# Worked Problems in Binding a Helical Face of ATP Synthase Subunit Delta

The target is ATP synthase subunit delta from a Dehalococcoidia bacterium, possibly one domain of it. In the enzyme, this subunit helps tie the catalytic head to the membrane-bound part.

Target sequence: MTPSARQGRIARRYAQAAFEVARERGQVDRWAAELERLVDLVEGTEAGAFLAAPQVPFEAKQEFVERTLAGFLPEVRNFVLLLVRRRRIKLLRRIFEEFGRLANDYRGVVVAEVTSAVPLEDADKAVIIRQLSELTGKRVILRTRVDPSILGGLIVRVGDKLIDGSVRTRLERLRETLIRG

The binder is a 92-residue helical minibinder.

Starting binder sequence: SEREKKYAEAYEKAKKMKPEELIKEVNELIKKIEELEKEGKKEELARFFFILAIIIYALSKKKSPKVGSKLEKKLKKLMDKMDDFFYELISR

This is the structural model for those sequences.
Amino acid sequence: MTPSARQGRIARRYAQAAFEVARERGQVDRWAAELERLVDLVEGTEAGAFLAAPQVPFEAKQEFVERTLAGFLPEVRNFVLLLVRRRRIKLLRRIFEEFGRLANDYRGVVVAEVTSAVPLEDADKAVIIRQLSELTGKRVILRTRVDPSILGGLIVRVGDKLIDGSVRTRLERLRETLIRG
Amino acid sequence: SEREKKYAEAYEKAKKMKPEELIKEVNELIKKIEELEKEGKKEELARFFFILAIIIYALSKKKSPKVGSKLEKKLKKLMDKMDDFFYELISR
Repeated sequence: MTPSARQGRIARRYAQAAFEVARERGQVDRWAAELERLVDLVEGTEAGAFLAAPQVPFEAKQEFVERTLAGFLPEVRNFVLLLVRRRRIKLLRRIFEEFGRLANDYRGVVVAEVTSAVPLEDADKAVIIRQLSELTGKRVILRTRVDPSILGGLIVRVGDKLIDGSVRTRLERLRETLIRG
Repeated sequence: SEREKKYAEAYEKAKKMKPEELIKEVNELIKKIEELEKEGKKEELARFFFILAIIIYALSKKKSPKVGSKLEKKLKKLMDKMDDFFYELISR
């Protein structure tokens, strides 16, 4: 297993534990906001380096965290201190990203990626959102991109499912039928 | 990282120092921090605040540290400045 894949798995476990606490206490949105502010405090900064330095005593790091995060949820402070003690503060961005995915799933939200040959108008986006919401039973956040090479139609990715309604794909399937045929 | 190594080295060095040497380092750090505040160099200021935190922790673990009341007052003011500095970084 690659180091990046292992770090991703570890980050997912921490994010799941954090999300469980947040959900049980009805504080998912506040946790997400506080984790985002913590990423800004830690990532690429002197504060992050101080918290990550292995020879610096935990008690010195704890004092900094408790003073600086005094206005944060006690549970978020404790979570940060756990990461510091386990020498996992560098994973905080990955943990925040995984927490965000869990929060979206909990709220019944799904991201749909839509590729079109030409830019979609707002009316087109609204129709797509409504149809995907009916199909999935969830609230849809739409991400769009343009790829003229599909010639026309739409390619839609929702979770693990890919629905390829492009003109390119229809012509390719016809070609395959003629070759077999 | 190089930053992490500096903090680790700072603590390892401070652990071996006598209380008088640590107090001298604290006074030198106070002067450097005051200079950096005038220059507005935020990342350097943060670095010296963390080095100061390490030195103060190491001093607190020495037997019978003798810190004069004048230095104690300076340290209290500096700790308040550090709190304000990091509060602004974490606030909106």

The site poses a mixed chemical problem. Its nonpolar surface, including target A47, A49, F50, P57 and F64, calls for greasy side chains. Around and between these lie charged residues, acids such as target E46 and E59 and bases such as target R67 and K90, which call for partners of opposite charge. A binder must satisfy both demands with the same few helices.

The starting binder uses three of its helices. On helix 1, binder R3 and E4 form salt bridges with target E46 and K90, while binder Y7 and Y11 lay aromatic rings on the surface. Helix 3 offers binder R47, F50, I54 and Y57, and helix 4 offers D83, F86 and I90.

Every structure and every binding outcome here is computed, not measured, and may be mistaken. Each mutant is compared with the template, the best design so far; a mutant predicted to be better becomes the next template.

## 1. Y11->E + E12->R

Label the Y11->E + E12->R mutant as gain, loss, or neutral with respect to binding. Both positions are neighbours on binder helix 1.

Prediction: Loss, and a large one. The template stays as it was. Binder Y11 packs its ring on target P57, while binder E12 only grazes target Q55. The mutant has no reliably modelled placement on the target, so its new contacts cannot be read. A likely reason is that glutamate puts a charge where a ring had covered a nonpolar proline. The two mutations come together, however, so neither can be blamed alone.

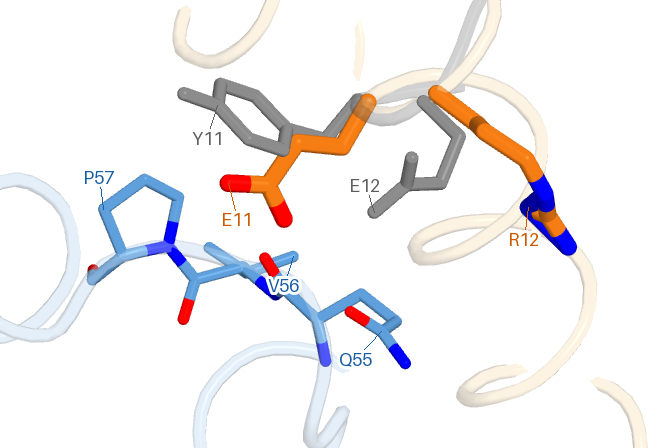
Binder mutations Y11->E and E12->R laid onto the earlier design's pose, with old side chains gray, new ones orange, and target Q55, V56 and P57 blue. The close-ups each come from a single predicted structure, whose polar contacts are dashed; the description keeps to bonds found in a majority of the models.

## 2. E4->R + Y57->A

How is the thermodynamic favourability of binding affected by E4->R on binder helix 1 together with Y57->A on helix 3?

Prediction: It goes down, plainly, and the template is kept. Binder E4 packs on target A49, A52 and A53 and forms a salt bridge with target K90. Arginine still packs on target A52 and A53, and now on P54, but its positive charge sits near that of K90. Binder Y57 covers target P57, E59 and A60; alanine scarcely reaches A60. New contacts from binder K61, M79 and M82 do not make up the difference. Lost charge pairing and lost ring packing both plausibly contribute, in unknown shares.

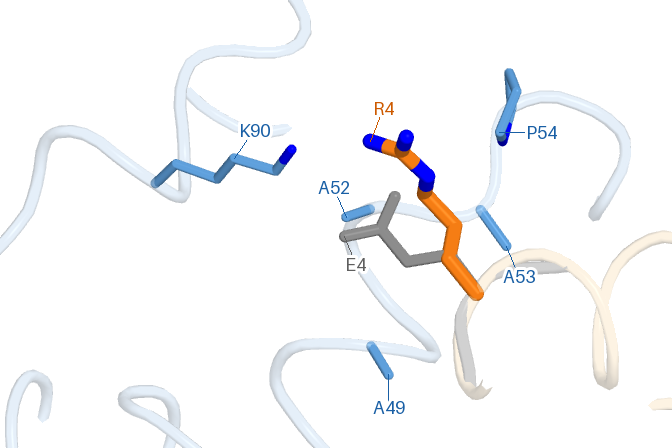
Binder mutation E4->R beside target A49, A52, A53, P54 and K90.

## 3. R47->H + M79->E

Does combining R47->H on binder helix 3 with M79->E on helix 4 weaken the interaction between the binder and the target?

Prediction: Yes, it weakens the interaction, and the template is unchanged. Binder R47 both packs on target E46 and forms a salt bridge with it; histidine keeps only the packing. Binder M79 lightly touches target E63 and R67. Glutamate there gains a salt bridge with R67 but also brings a negative charge close to E63. The inference is that a new charge helps little when it meets an attractive and a repulsive neighbour at once, while an established pairing is given up elsewhere.

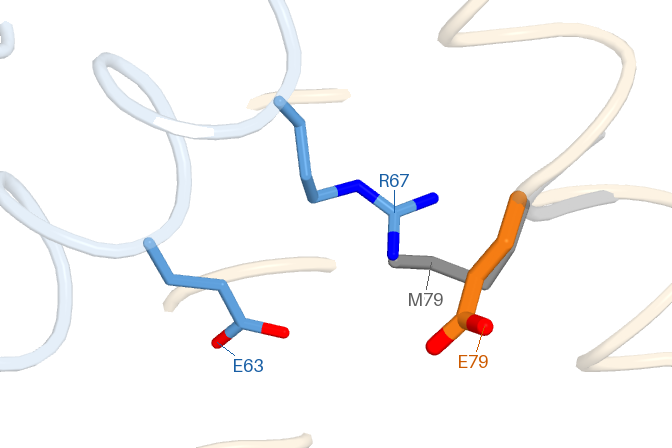
Binder mutation M79->E beside target E63 and R67.

## 4. E4->L + Y57->A

Is the E4->L + Y57->A mutant an improvement over the template for binding the target? Y57->A is the same helix 3 mutation as in problem 2, now paired with leucine at position 4.

Prediction: No, it's a large step backward, and the template stands. The model finds no dependable placement for this mutant, so only the lost contacts can be discussed. Leucine is nonpolar and cannot replace the salt bridge between binder E4 and target K90, and Y57->A again removes a ring from target P57, E59 and A60. Leucine fares worse here than arginine did in the same pairing, and the contacts do not say why.

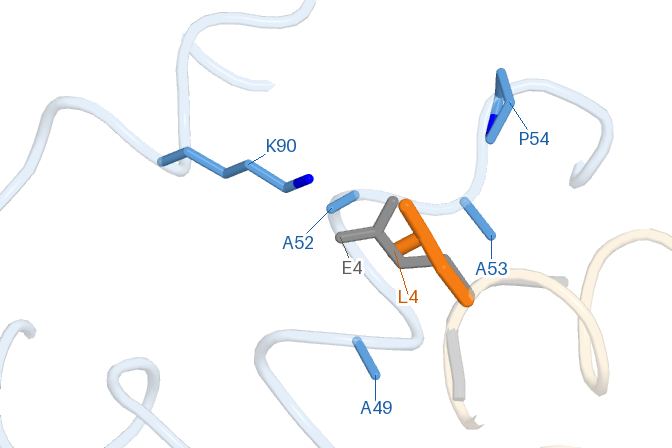
Binder mutation E4->L beside target A49, A52, A53, P54 and K90.

## 5. Y11->R + F50->L

Label the Y11->R + F50->L mutant as gain, loss, or neutral with respect to binding. The first mutation is on binder helix 1, the second on helix 3.

Prediction: Loss, again a large one, with no change of template. Binder Y11 sits on target P57, and binder F50 packs on target E46, A47, F50 and F64. Once more the mutant lacks a trustworthy modelled pose. Arginine at position 11, like glutamate before it, sets a charge against a nonpolar patch, which is a reasonable suspect. Leucine at position 50 is smaller than phenylalanine but still nonpolar. The pair does not separate their effects.

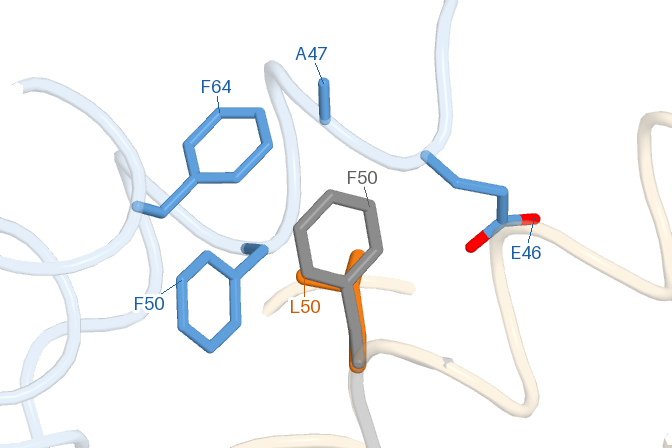
Binder mutation F50->L laid onto the earlier design's pose, beside target E46, A47, F50 and F64.

## 6. I54->M + D83->E

How is the thermodynamic favourability of binding affected by I54->M on binder helix 3 plus D83->E on helix 4?

Prediction: It goes down, by a large margin, so the template remains. Binder I54 packs on target F50, and binder D83 forms a salt bridge with target R67. Both mutations look conservative: methionine is still nonpolar, and glutamate is still acidic, only longer. Yet the mutant has no confidently modelled position on the target. The known contacts do not explain so large a drop, nor show which mutation matters more.

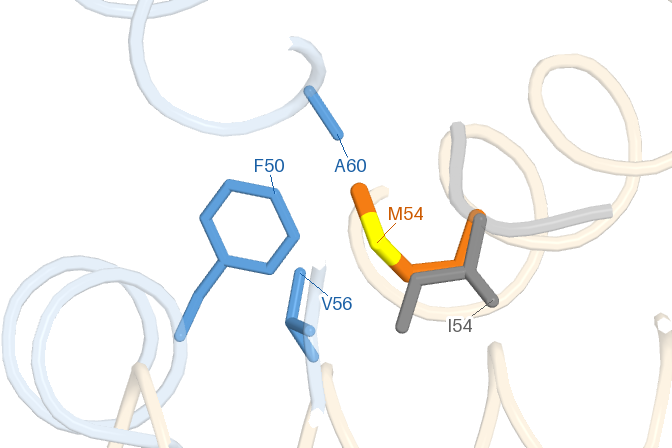
Binder mutation I54->M laid onto the earlier design's pose, beside target F50, V56 and A60.

## 7. Y11->M + Y87->I

Does combining Y11->M on binder helix 1 with Y87->I on helix 4 weaken the interaction between the binder and the target?

Prediction: No, the interaction tightens, and this mutant becomes the template. Where binder Y11 touched only target P57, methionine packs on target Q55, V56 and P57. Binder Y87 had no lasting contact with the target; isoleucine packs on target T68. Elsewhere, binder M82 now reaches target F64, and binder D83 adds packing on target R67. The likely reason is that uncharged, nonpolar side chains suit both spots, though the two contributions are not separated.

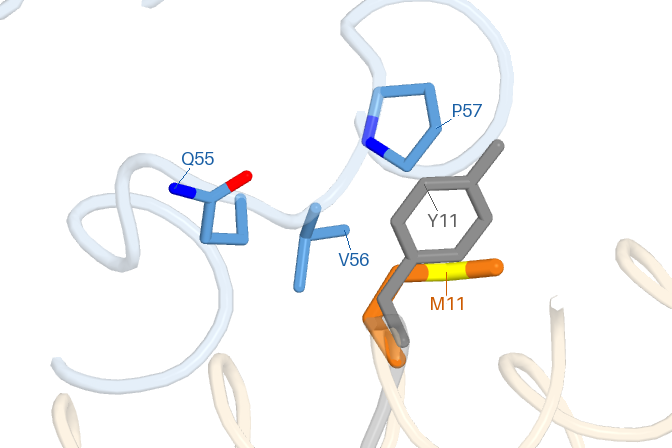
Binder mutation Y11->M beside target Q55, V56 and P57.

## 8. A46->V + Y57->F

Is the A46->V + Y57->F mutant an improvement over the new template for binding the target? Both positions are on binder helix 3.

Prediction: No, it's a step backward, and the mutations are not kept. The contacts give little warning of this. Valine packs on target E46 just as alanine did. Phenylalanine still covers target P57 and A60, and adds E59. On helix 4, binder F86 gains target L41 while binder I90 loses L38. Nothing in this exchange accounts for the weaker prediction, so the cause stays open.

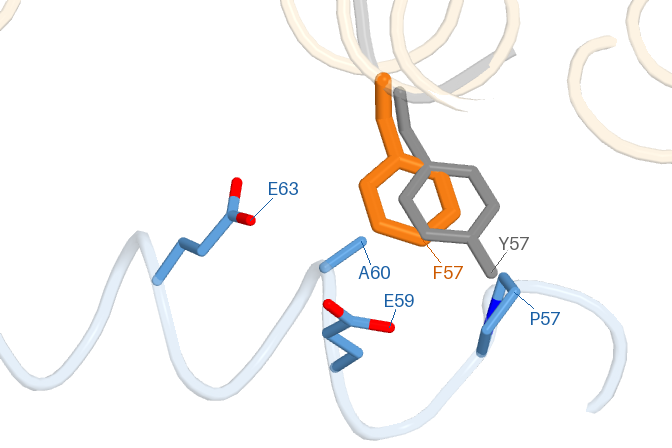
Binder mutation Y57->F beside target P57, E59, A60 and E63.

## 9. A8->N + F50->L

Label the A8->N + F50->L mutant as gain, loss, or neutral with respect to binding. Position 8 is on binder helix 1; the helix 3 mutation is familiar from problem 5.

Prediction: Gain, and the mutant becomes the template. Binder A8 only packs on target Q55, whereas asparagine also hydrogen-bonds to the backbone of Q55. Leucine at binder position 50 keeps target E46, F50 and F64 but gives up A47. The added polar contact is a plausible source of the gain, although the pair does not prove it. The result also shows that F50->L can be tolerated in this setting, which makes Y11->R the stronger suspect in problem 5.

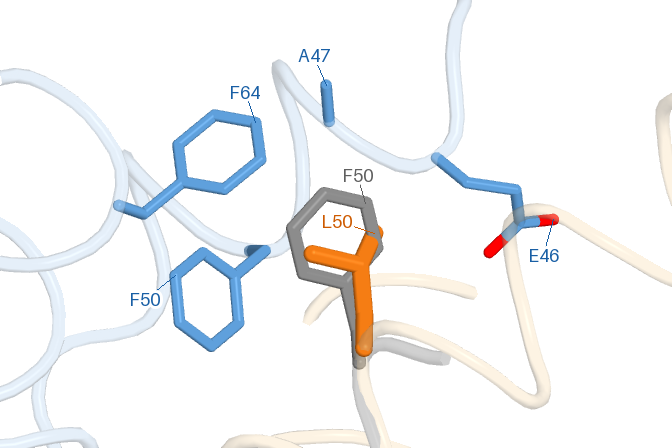
Binder mutation F50->L beside target E46, A47, F50 and F64.

## 10. D83->A

How is the thermodynamic favourability of binding affected by D83->A on binder helix 4, made alone?

Prediction: It goes up, and the mutation is carried forward. Binder D83 both packs on target R67 and forms a salt bridge with it. Alanine keeps the packing, while binder D80, also on helix 4, takes up a salt bridge with R67. Binder F86 gains target L41 and A47, and binder I90 lets go of L38 and F72. One inference is that a small, uncharged side chain can sit against the target here without the cost of burying a charge.

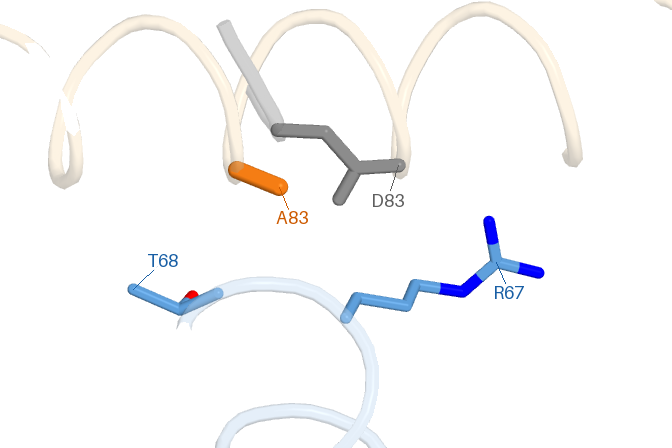
Binder mutation D83->A beside target R67 and T68.

## 11. Y7->F + S91->K

Does combining Y7->F on binder helix 1 with S91->K in the loop after helix 4 weaken the interaction between the binder and the target?

Prediction: No, the interaction is essentially unaffected, and the template is retained. Phenylalanine lacks the hydroxyl group, so the hydrogen bond from binder Y7 to target E46 disappears, but the ring still packs on target A49 and F50, and on E46 itself. Lysine, like serine, only skims target R37. Binder R92 loses its salt bridge with target E36, and small packing changes occur around binder F86 and I90. The ring seems to matter more than its hydroxyl, unless the two mutations offset each other.

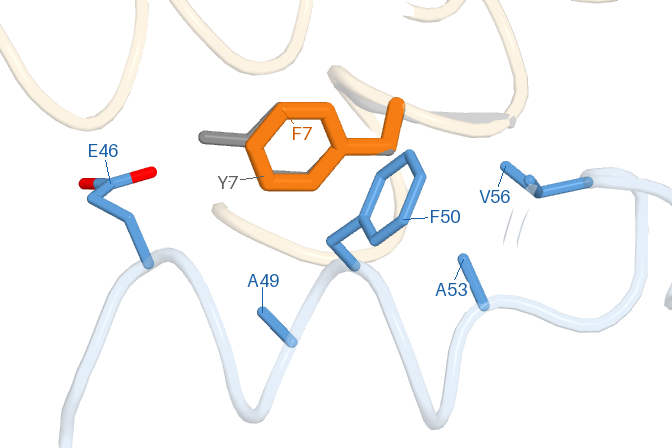
Binder mutation Y7->F beside target E46, A49, F50, A53 and V56.

## 12. I90->M

Is the I90->M mutant, a single change near the end of binder helix 4, an improvement over the template for binding the target?

Prediction: No, it's on par, and the template stays. Binder I90 packs on target R37, D40 and L41. Methionine keeps L41 and exchanges the other two for L69 and F72. Binder A83 gains target T68, while the salt bridge between binder R92 and target E36 is lost. The inference is simple: both side chains are nonpolar and of similar size, so either can serve at this position.

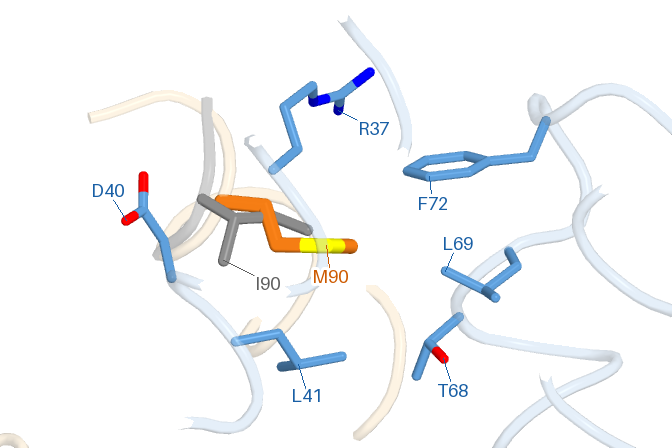
Binder mutation I90->M beside target R37, D40, L41, T68, L69 and F72.

## 13. D80->T

Label the D80->T mutant as gain, loss, or neutral with respect to binding. This single mutation is on binder helix 4.

Prediction: Neutral, so the template is not replaced. Binder D80 forms a salt bridge with target R67; threonine, which has no charge, hardly reaches it. Binder I90 gains packing on target F72. Because the mutation stands alone, it suggests that this salt bridge adds little net binding, perhaps because pairing two charges also means stripping water from them.

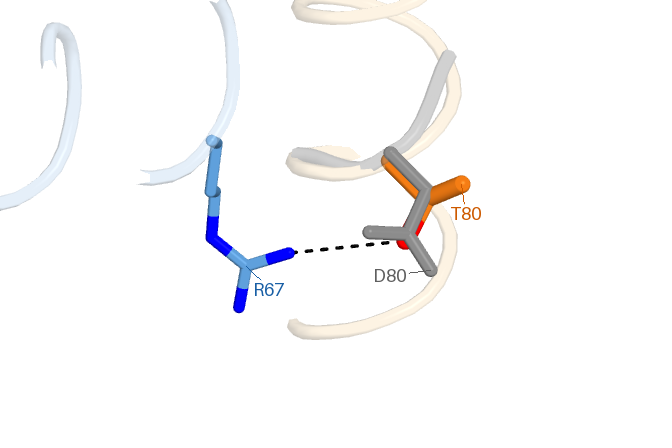
Binder mutation D80->T beside target R67.

## 14. R3->I + F86->W

How is the thermodynamic favourability of binding affected by R3->I on binder helix 1 together with F86->W on helix 4?

Prediction: It goes down, by a large margin, and the template is kept. Binder R3 hydrogen-bonds to the backbone of target G44, forms a salt bridge with target E46, and packs on E46 and A49. Isoleucine keeps only A49. Tryptophan, by contrast, holds on to target L41, A47 and F64 and adds T68. The polar contacts lost at position 3 are therefore the likelier cause, though the larger ring at position 86 is not cleared.

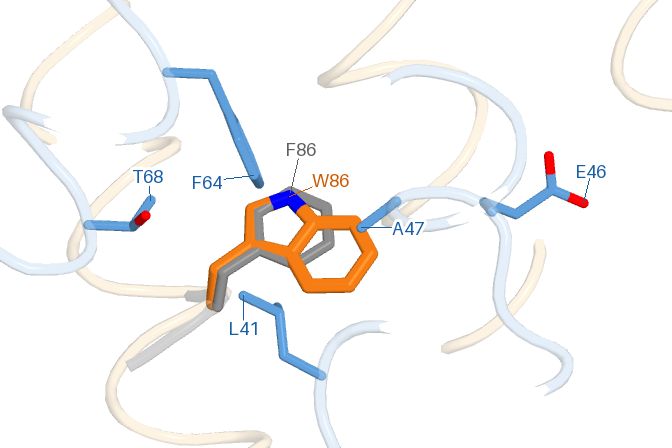
Binder mutation F86->W beside target L41, E46, A47, F64 and T68.

## 15. N8->H + F86->I

Does combining N8->H on binder helix 1 with F86->I on helix 4 weaken the interaction between the binder and the target?

Prediction: Yes, it weakens the interaction greatly, and the template is unchanged. Histidine still packs on target Q55 but loses the hydrogen bond that binder N8 makes to the Q55 backbone. Isoleucine gives up target L41 and A47, keeping F64 and adding T68. A new hydrogen bond between binder Y57 and target E59 does not compensate. Both the missing polar contact and the smaller nonpolar side chain may contribute.

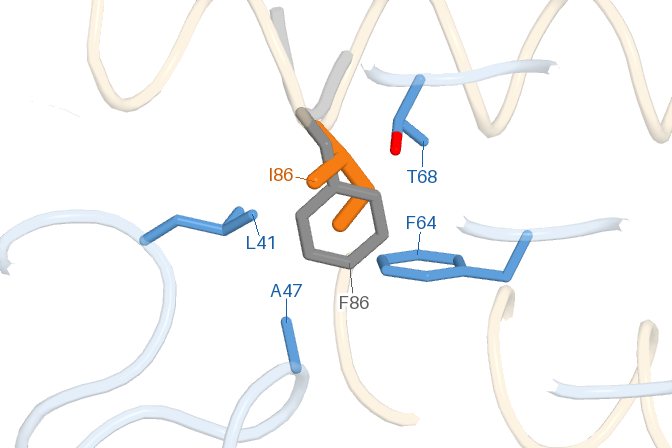
Binder mutation F86->I beside target L41, A47, F64 and T68.

## The final design

The overall best is the template set in problem 10. It carries A8->N, Y11->M, F50->L, D83->A and Y87->I, and it is predicted to bind far better than the starting design, with a confidently modelled interface.

Final binder sequence: SEREKKYNEAMEKAKKMKPEELIKEVNELIKKIEELEKEGKKEELARFFLILAIIIYALSKKKSPKVGSKLEKKLKKLMDKMADFFIELISR

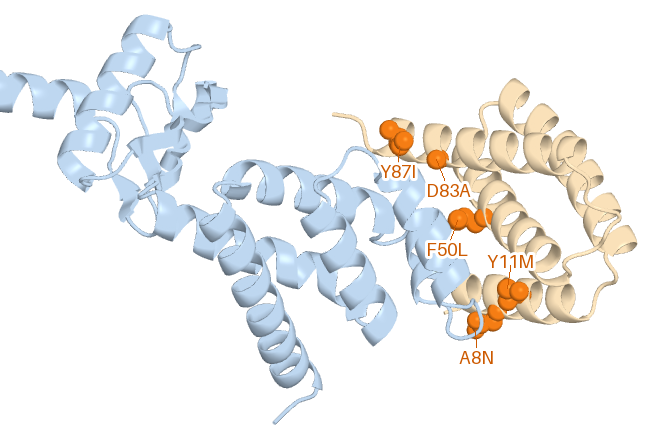
The whole final complex, with the target pale blue, the binder pale orange, and the side chains that differ from the start shown as orange spheres.

## What this target wants from a binder

The predictions favor a binder that matches charge at a few points and stays nonpolar between them. On helix 1, position 3 appears to want arginine, which answers target E46 and the G44 backbone, and position 4 an acid facing target K90. Both lessons come from paired mutations. Position 7 wants an aromatic ring, with or without a hydroxyl. Position 8 suits asparagine, which can hydrogen-bond to the target Q55 backbone. Position 11 favors methionine over the original tyrosine, and charge there is best avoided: both charged variants fell far, though always with a partner mutation.

On helix 3, arginine at position 47 pairs with target E46, and leucine at position 50 is good enough against target F50 and F64. Tyrosine at position 57 is the safest choice, since every mutant that changed it did worse, always in company.

On helix 4, phenylalanine at position 86 fills the space near target L41, A47 and F64; both replacements came with large losses, but each had a partner. Position 90 accepts isoleucine or methionine. Position 83 prefers small, uncharged alanine to aspartate, and an acid at position 80 appears optional. The broader caution is to avoid charges over the nonpolar patch, and not to assume that every salt bridge earns its place: those at positions 3 and 4 look worth protecting, while those from positions 80 and 83 to target R67 look dispensable.